# A minibinder against SecB, substitution by substitution

The starting design is a 66-residue minibinder with three helices, modelled against the preprotein translocase subunit SecB from Parapedobacter koreensis.

Target sequence: MDLAEFALVNQQYKFTPPDEDKIDVGALVDQYEIDIDFSINTQDNIRFQVYVAIGVNKNGALPGYAISSEGVGFFDFSKAADISKKEKGEFLQFSGISICINQMRGIIATLTSNGPFGKYLLPSIDVNDLLSEKLKAISKGGAKSPKASKTSPKK

Starting binder sequence: SEEERARRKAEEYIEAFQKIKKQVEESGEYSPEVRAEKLEFIDEAIEYLREEPGGIIPPNFLYFLN

Structure prediction before any mutation:
Amino acid sequence: MDLAEFALVNQQYKFTPPDEDKIDVGALVDQYEIDIDFSINTQDNIRFQVYVAIGVNKNGALPGYAISSEGVGFFDFSKAADISKKEKGEFLQFSGISICINQMRGIIATLTSNGPFGKYLLPSIDVNDLLSEKLKAISKGGAKSPKASKTSPKK
Amino acid sequence: SEEERARRKAEEYIEAFQKIKKQVEESGEYSPEVRAEKLEFIDEAIEYLREEPGGIIPPNFLYFLN
């Protein structure tokens, strides 16, 4: 595994007070819609960029936090010259995406650590579900170019 | 049962890959070499899904189809 660097490239944060003072914060934040999208880019099949976009209640449908964060993980395979193109794809698709999501989990936790509802930790993410949604989006002709859109998977 | 659920999931993935195959076959944006590579991957992915009962999404589709 060769995560060389992770960069936060965009972040939006807003807190909307709830209408009532007595609210079960834990139950509320558990209802937040989590939107995750991602793409993998390379120009030389050696250095790869894994883009991840995460939304937490980003449309503001519920009170409390509304967060949108975008980051890029940089992976370098130059010291793993014997890894095939297929093996690189497998690593990035499963491990690379998870590594980037974990980086964003820490960034969002830090962002909210002084917030009115306290630290928000992303829940456990089923990467297989994310990949299934991405495959469905690709099958519908959603990728006109090699770059993935910022559109989050919706359920 | 778990096997039936996995087979149904695999069938969903196969349908998605078949749609993507049509898109690649009909697209003019790829060189013949790139088109052949994508079609070969898609055919292998479909064969894998038909033979593996787990219904697991092919492990590298983002790399080949992105």

The binder's helix 1 lies along the target helix that carries S132, L135, I138 and S139. From helix 2, binder E37 forms a salt bridge with target K85. A loop spanning binder I57 to N60 leads into the short helix 3, and backbone hydrogen bonds tie this stretch to target Q93. Within helix 3, L62 reaches the target's strand residues F38 and I40, while Y63 sits against target F48, K85 and G89.

All structures and outcomes here are computed predictions, and none comes from a binding experiment. Each trial is compared with the baseline, the best design up to that point.

## Helix 3 and the loop leading into it

Trial 1 makes the substitution F61->L in the binder, and predicted binding is weaker. In helix 3, F61 rests on target L135 and I138, and its backbone hydrogen-bonds to target Q93. The leucine variant has no reliable placement, so its contacts cannot be read. Leucine is also hydrophobic, but it may cover this surface less well than a broad aromatic ring. The starting design remains the baseline.

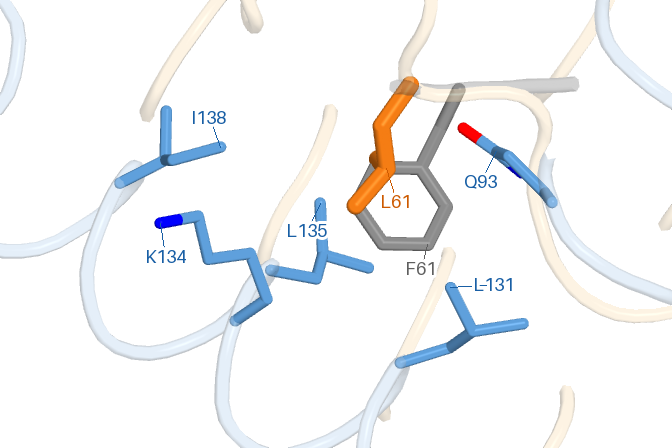
F61->L is shown near target Q93, L135 and I138, with the old side chain in gray, the new one in orange and target residues in blue. Only one of the repeated predictions is pictured each time, with dashes for its possible hydrogen bonds; a bond that most other predictions lack is treated as absent in the text.

Trial 2, Y30->T/Y63->L, is predicted to strengthen binding greatly. Binder loop position 30 has no lasting target contact with either residue. L63 gives up the tyrosine's hydrogen bond to target N45 but still lies against target F48, K85 and G89, and binder F64 now meets target K86. A compact nonpolar side chain may fit this spot more easily, although the two substitutions are not tested separately. Both enter the baseline.

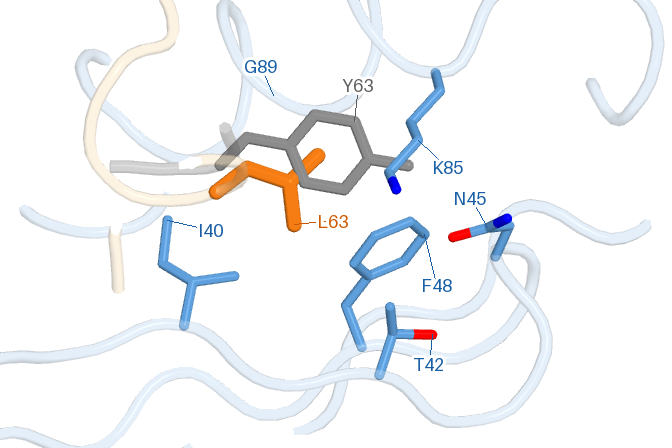
Y63->L is drawn with target N45, F48, K85 and G89.

In trial 3, P59->E/N60->L brings a large predicted loss, and the pair is dropped. In the baseline loop, P59 lies on target E90 and F94 with a backbone hydrogen bond to target Q93. N60 hydrogen-bonds to the backbone of target K86 and sits against G89. The variant's position is uncertain. Plausibly, glutamate loosens a loop that proline stiffens and is repelled by target E90, while leucine cannot supply asparagine's side-chain hydrogen bond.

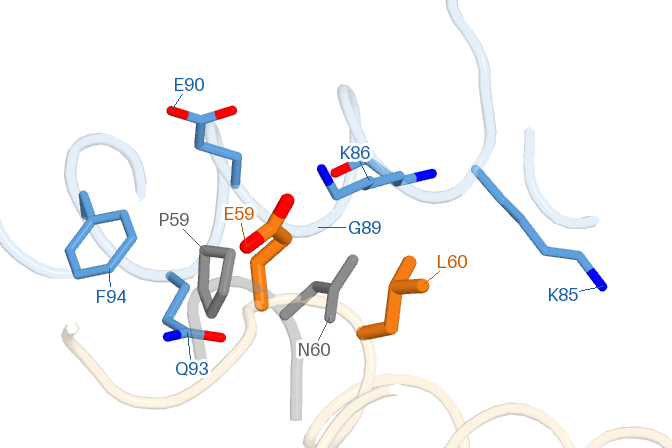
P59->E/N60->L appears beside target K86, G89, E90, Q93 and F94.

Predicted binding is also much weaker in trial 4, N60->R/N66->A. The model cannot place this variant with confidence. The binder's terminal N66 only grazes target S39, I40 and I138, so suspicion falls more on position 60, where a long, positive arginine would lie near target K86. That remains an inference, and neither substitution is kept.

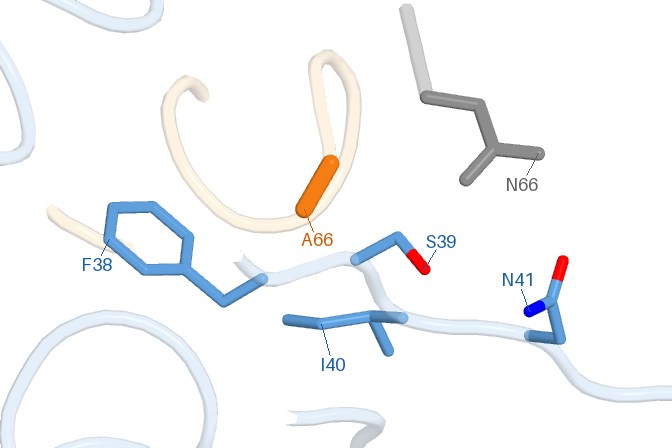
N66->A is shown near target F38, S39, I40 and N41, with the variant overlaid on the earlier design's pose.

## The loop and other binder positions

Trial 5 combines A16->I/L49->Y/N60->F and is predicted to diminish binding sharply. In helix 1, I16 adds target K136 to alanine's contact with L135, while position 49 in helix 2 makes no consistent contact. F60 has a backbone hydrogen bond to target Q93 but loses the links to K86 and G89. The whole binder shifts, and its I57, P59 and F61 lose packing against target L135, F94 and Q93, respectively. A bulky ring at 60 may unseat the loop. The baseline stands.

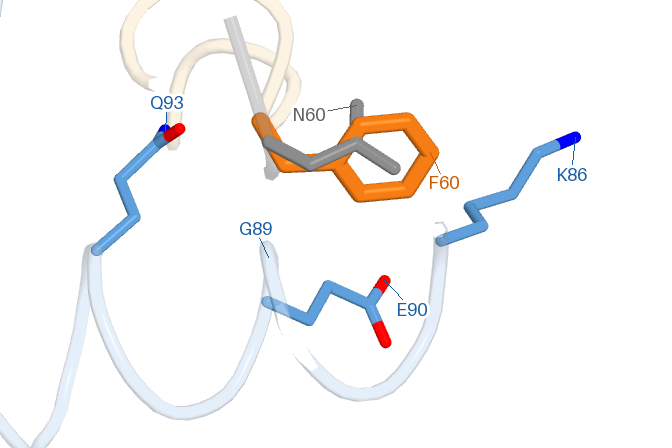
N60->F is pictured with target K86, G89, E90 and Q93.

For trial 6, Y13->T/F17->I/N60->Y, the predicted loss is again large. In helix 1, Y13 hydrogen-bonds to target S132 and covers L135, whereas the shorter threonine only brushes L135. I17 keeps phenylalanine's contact with that leucine. Y60 leans on target K86 and E90 without asparagine's hydrogen bond. Some packing appears elsewhere, but binder P58 and F61 lose their backbone hydrogen bonds to target Q93. With helix and loop both disturbed, no single substitution can be blamed, and all are discarded.

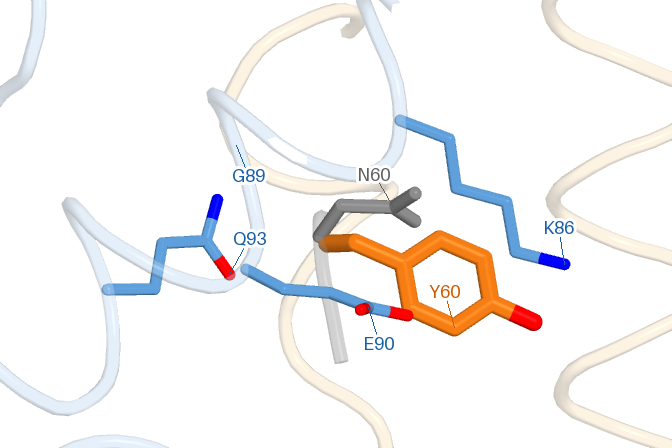
N60->Y is displayed among target K86, G89, E90 and Q93.

Trial 7, S27->E/P59->E/N60->L, is predicted to be very harmful. Binder S27 lies in a loop with no regular target contact, and the variant again lacks a trustworthy pose. The result echoes trial 3, which points to the shared substitutions at 59 and 60. The baseline is unchanged.

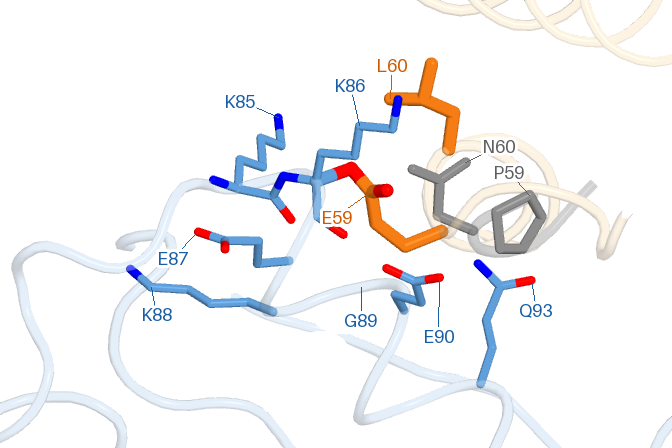
P59->E/N60->L is seen next to target K86, G89, E90 and Q93.

With I56->K in trial 8, predicted binding is stronger. Neither isoleucine nor lysine at this binder loop position touches the target consistently, so contacts do not explain the gain. Lysine generally suits an exposed site better than a hydrophobic residue does, which may be relevant. K56 joins the baseline.

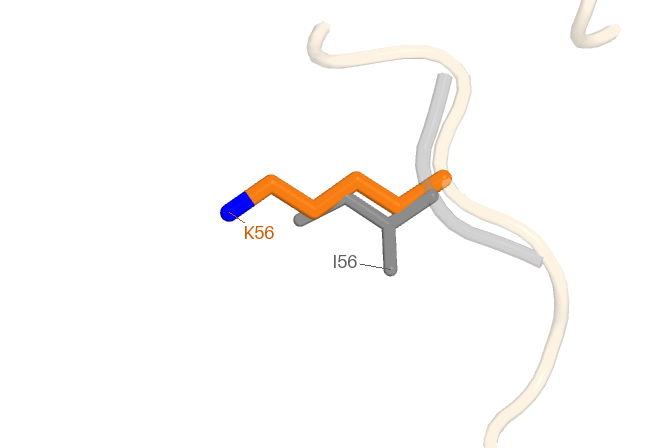
I56->K is shown alone, as no target residue is near enough to draw.

## Helix 1 and the loop along the target helices

Trial 9 tests Y13->Q, which is predicted to weaken binding. Glutamine still reaches target L135 but loses both the hydrogen bond and the packing with S132. Binder K9 gains a salt bridge to target D129, while binder I57 and N66 lose touch with target L135 and I138, respectively. A flexible polar chain seems a poor replacement for the flat ring here, and Y13 stays.

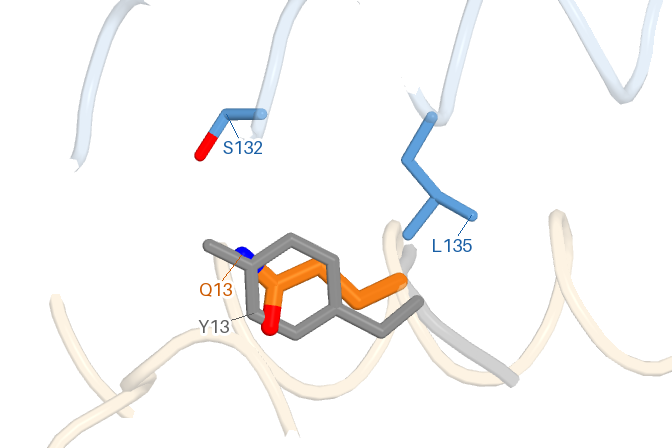
Y13->Q is drawn beside target S132 and L135.

Trial 10 makes N60->Y on its own, for a predicted loss. Tyrosine lies against target K86 and G89, but the hydrogen bond to the K86 backbone and the contact with E90 disappear. Binder F61 and N66 also come away from target I138. This isolated substitution suggests that a small amide able to reach the target's backbone is worth more here than added bulk. N60 is retained.

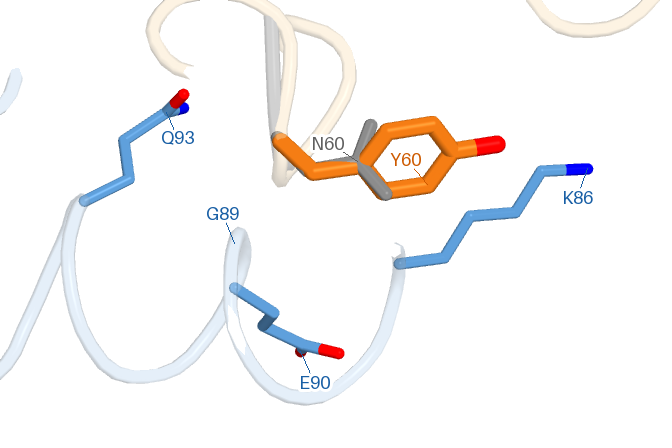
N60->Y appears with target K86, G89, E90 and Q93.

In trial 11, Y13->Q/A16->E is predicted to diminish binding. Q13 again holds only target L135. E16 reaches further than alanine, touching target L135, K136 and S139 and hydrogen-bonding to S139, and the binder's loop adds contacts with target K86, E90 and F94. These additions apparently do not make up for the missing tyrosine, and the pair is set aside.

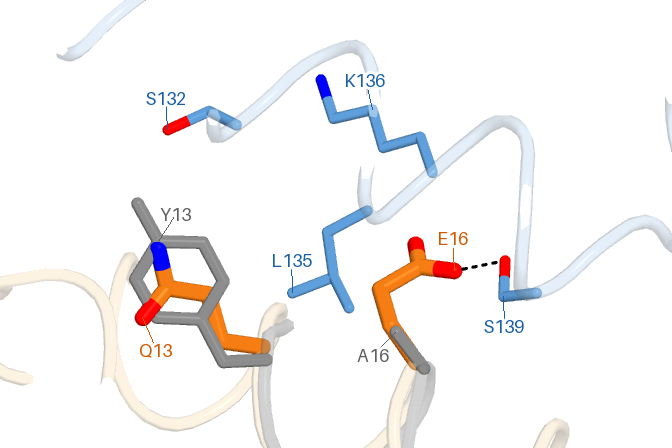
Y13->Q/A16->E is shown against target S132, L135, K136 and S139.

Trial 12, Y13->Q/A16->E/E29->K, also gives weaker predicted binding. The helix 1 residues pack as in trial 11, although E16 lacks its hydrogen bond to target S139. The charge reversal at binder loop position 29 creates no lasting contact. Y13->Q is common to trials 9, 11 and 12, making it the likeliest cause. The baseline remains the design from trial 8.

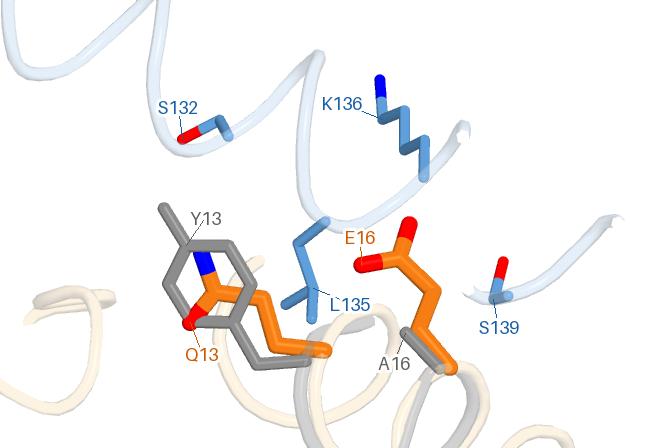
Y13->Q/A16->E is pictured near target S132, L135, K136 and S139.

## The hydrophobic patches and their rim

Trial 13, I57->E/L62->F, is predicted to weaken binding severely and is not adopted. Binder I57 rests on target L131 and L135, and L62 nestles among target F38, I40, Q93, L131 and K134. No dependable pose emerges for the variant. Glutamate would put a charge against nonpolar side chains, and phenylalanine may crowd the leucine's pocket, so either could be responsible.

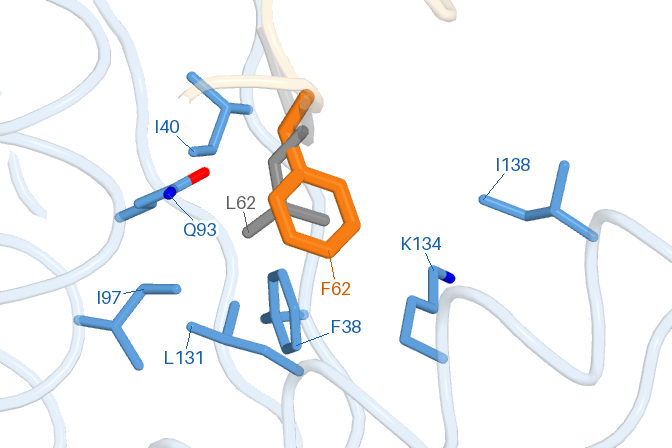
L62->F is drawn among target F38, I40, Q93, L131 and K134.

A large predicted loss follows A16->I/K19->E/N60->L in trial 14. I16 touches target L135 as alanine does, but in the same helix E19 hardly reaches target S139, which lysine contacts. L60 retains only target G89. Also gone are binder E37's salt bridge to target K85, P58's hydrogen bond to target Q93 and L63's contact with target F48. The pattern fits a loop that depends on N60, though the other substitutions may contribute. None is carried forward.

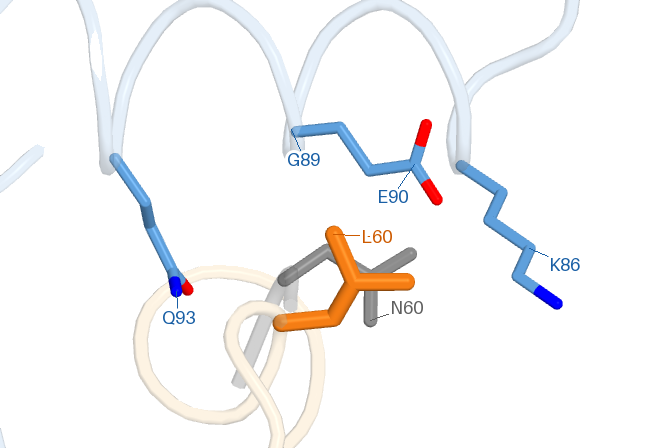
N60->L is seen with target K86, G89, E90 and Q93.

Trial 15 introduces L62->N alone, and predicted binding is far weaker. Asparagine keeps the backbone hydrogen bond to target Q93, but of leucine's packing partners only target F38 remains. Binder G55 and I57 gain backbone hydrogen bonds to target N128, while N66 loses target S39 and I138. A polar amide is probably costly in this largely nonpolar pocket, even though it is close to leucine in size. L62 stays.

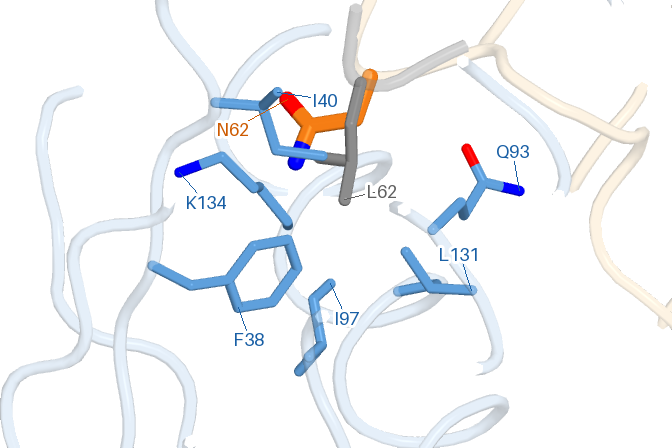
L62->N is displayed with target F38, I40, Q93, L131 and K134.

Y13->W, in trial 16, is predicted to be harmful. Tryptophan preserves the hydrogen bond to target S132 and the packing on S132 and L135, so local contacts do not account for the loss. Further away, binder E12 gains a salt bridge to target K136, while binder E37 and F64 lose target K85. The larger ring may alter how the binder sits. The baseline keeps tyrosine.

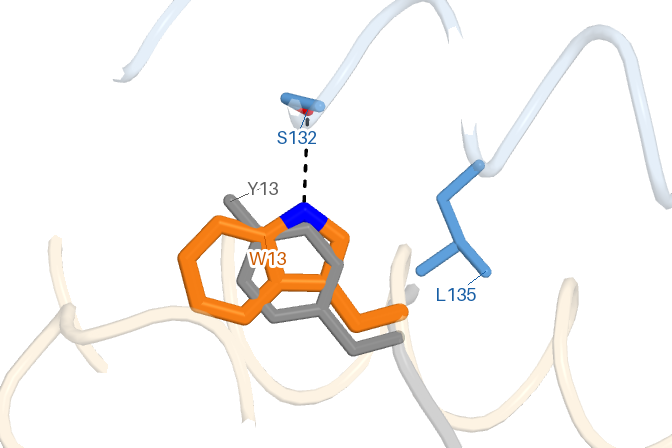
Y13->W is shown next to target S132 and L135.

Trial 17, A16->E/T30->Y/P53->G, is predicted to boost binding. E16 packs against target L135, K136 and S139 and hydrogen-bonds to S139, this time with Y13 present. Its long chain can cover the leucine while its charged tip lies at the polar rim. Binder loop positions 30 and 53 make no steady contact, though glycine may free the backbone. Binder G55 and I57 gain backbone hydrogen bonds to target N128, Y13 moves its hydrogen bond from target S132 to N128, and F61 loses packing on target Q93 and I138. The credit cannot be divided, and all three substitutions enter the baseline.

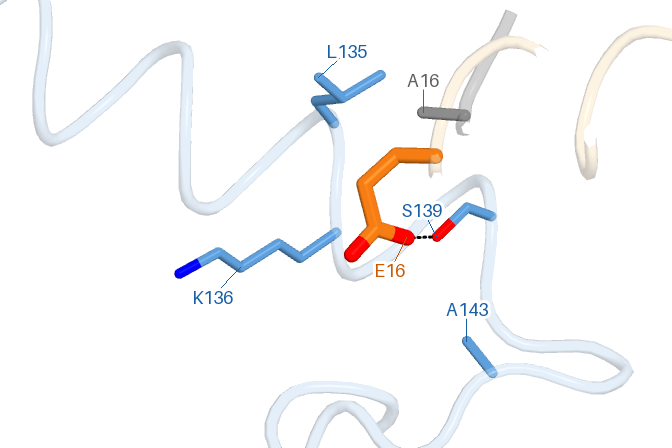
A16->E appears alongside target L135, K136 and S139.

In trial 18, F17->I/N60->E/N66->S produces a large predicted loss. In the baseline, binder F17 rests on target L135, N60 holds target K86, G89 and Q93, and N66 only skims target I40, N41 and T42. The variant cannot be placed reliably. Glutamate's charged side chain cannot donate a hydrogen bond to a backbone carbonyl, which may matter at 60, and the smaller I17 could add to the loss. The baseline holds.

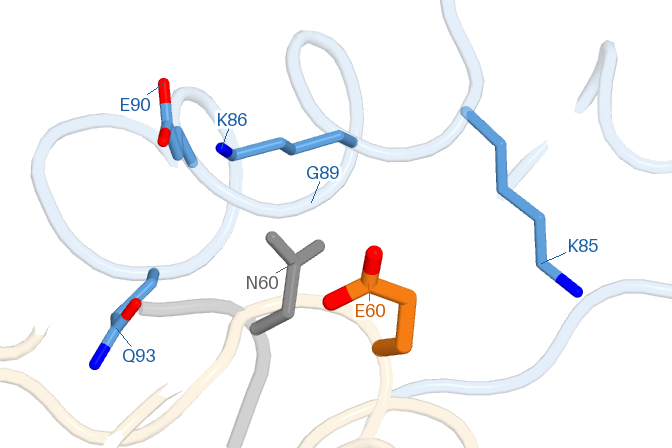
N60->E is drawn near target K86, G89, E90 and Q93.

## The resulting interface

The best design overall comes from trial 17. It differs from the start by A16->E/P53->G/I56->K/Y63->L, with position 30 back to tyrosine. Its predicted binding is far stronger than that of the starting design, and its interface is modelled with confidence.

Final binder sequence: SEEERARRKAEEYIEEFQKIKKQVEESGEYSPEVRAEKLEFIDEAIEYLREEGGGKIPPNFLLFLN

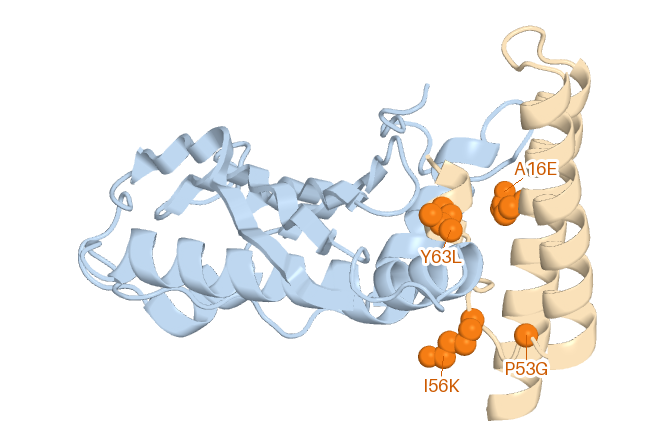
The whole final complex is shown with the target in pale blue, the binder in pale orange and side chains that differ from the start as orange spheres.

The predictions favor nonpolar cover for target L131, L135 and I138, supplied by binder Y13, F17, I20, I57, F61 and L65. Tyrosine is preferred to glutamine or tryptophan at 13, and phenylalanine to leucine at 61. They favor leucine at 62, in the pocket formed by target F38, I40, L92 and I97. Leucine at 63, against target F48 and G89, belongs to the best design, though it is never tested alone.

Polar contacts surround this core. The binder's backbone hydrogen-bonds to target Q93 and N128, its E37 and E44 pair with target K85 and K86, and its E16 reaches target S139. At binder position 60, the predictions favor asparagine, with its hydrogen bond to the backbone of target K86, since every design carrying leucine, arginine, phenylalanine, tyrosine or glutamate there falls behind its baseline. They argue against bulk or charge at 60, a polar side chain at 62 and, less directly because other substitutions accompany them, acidic residues at 57 and 59.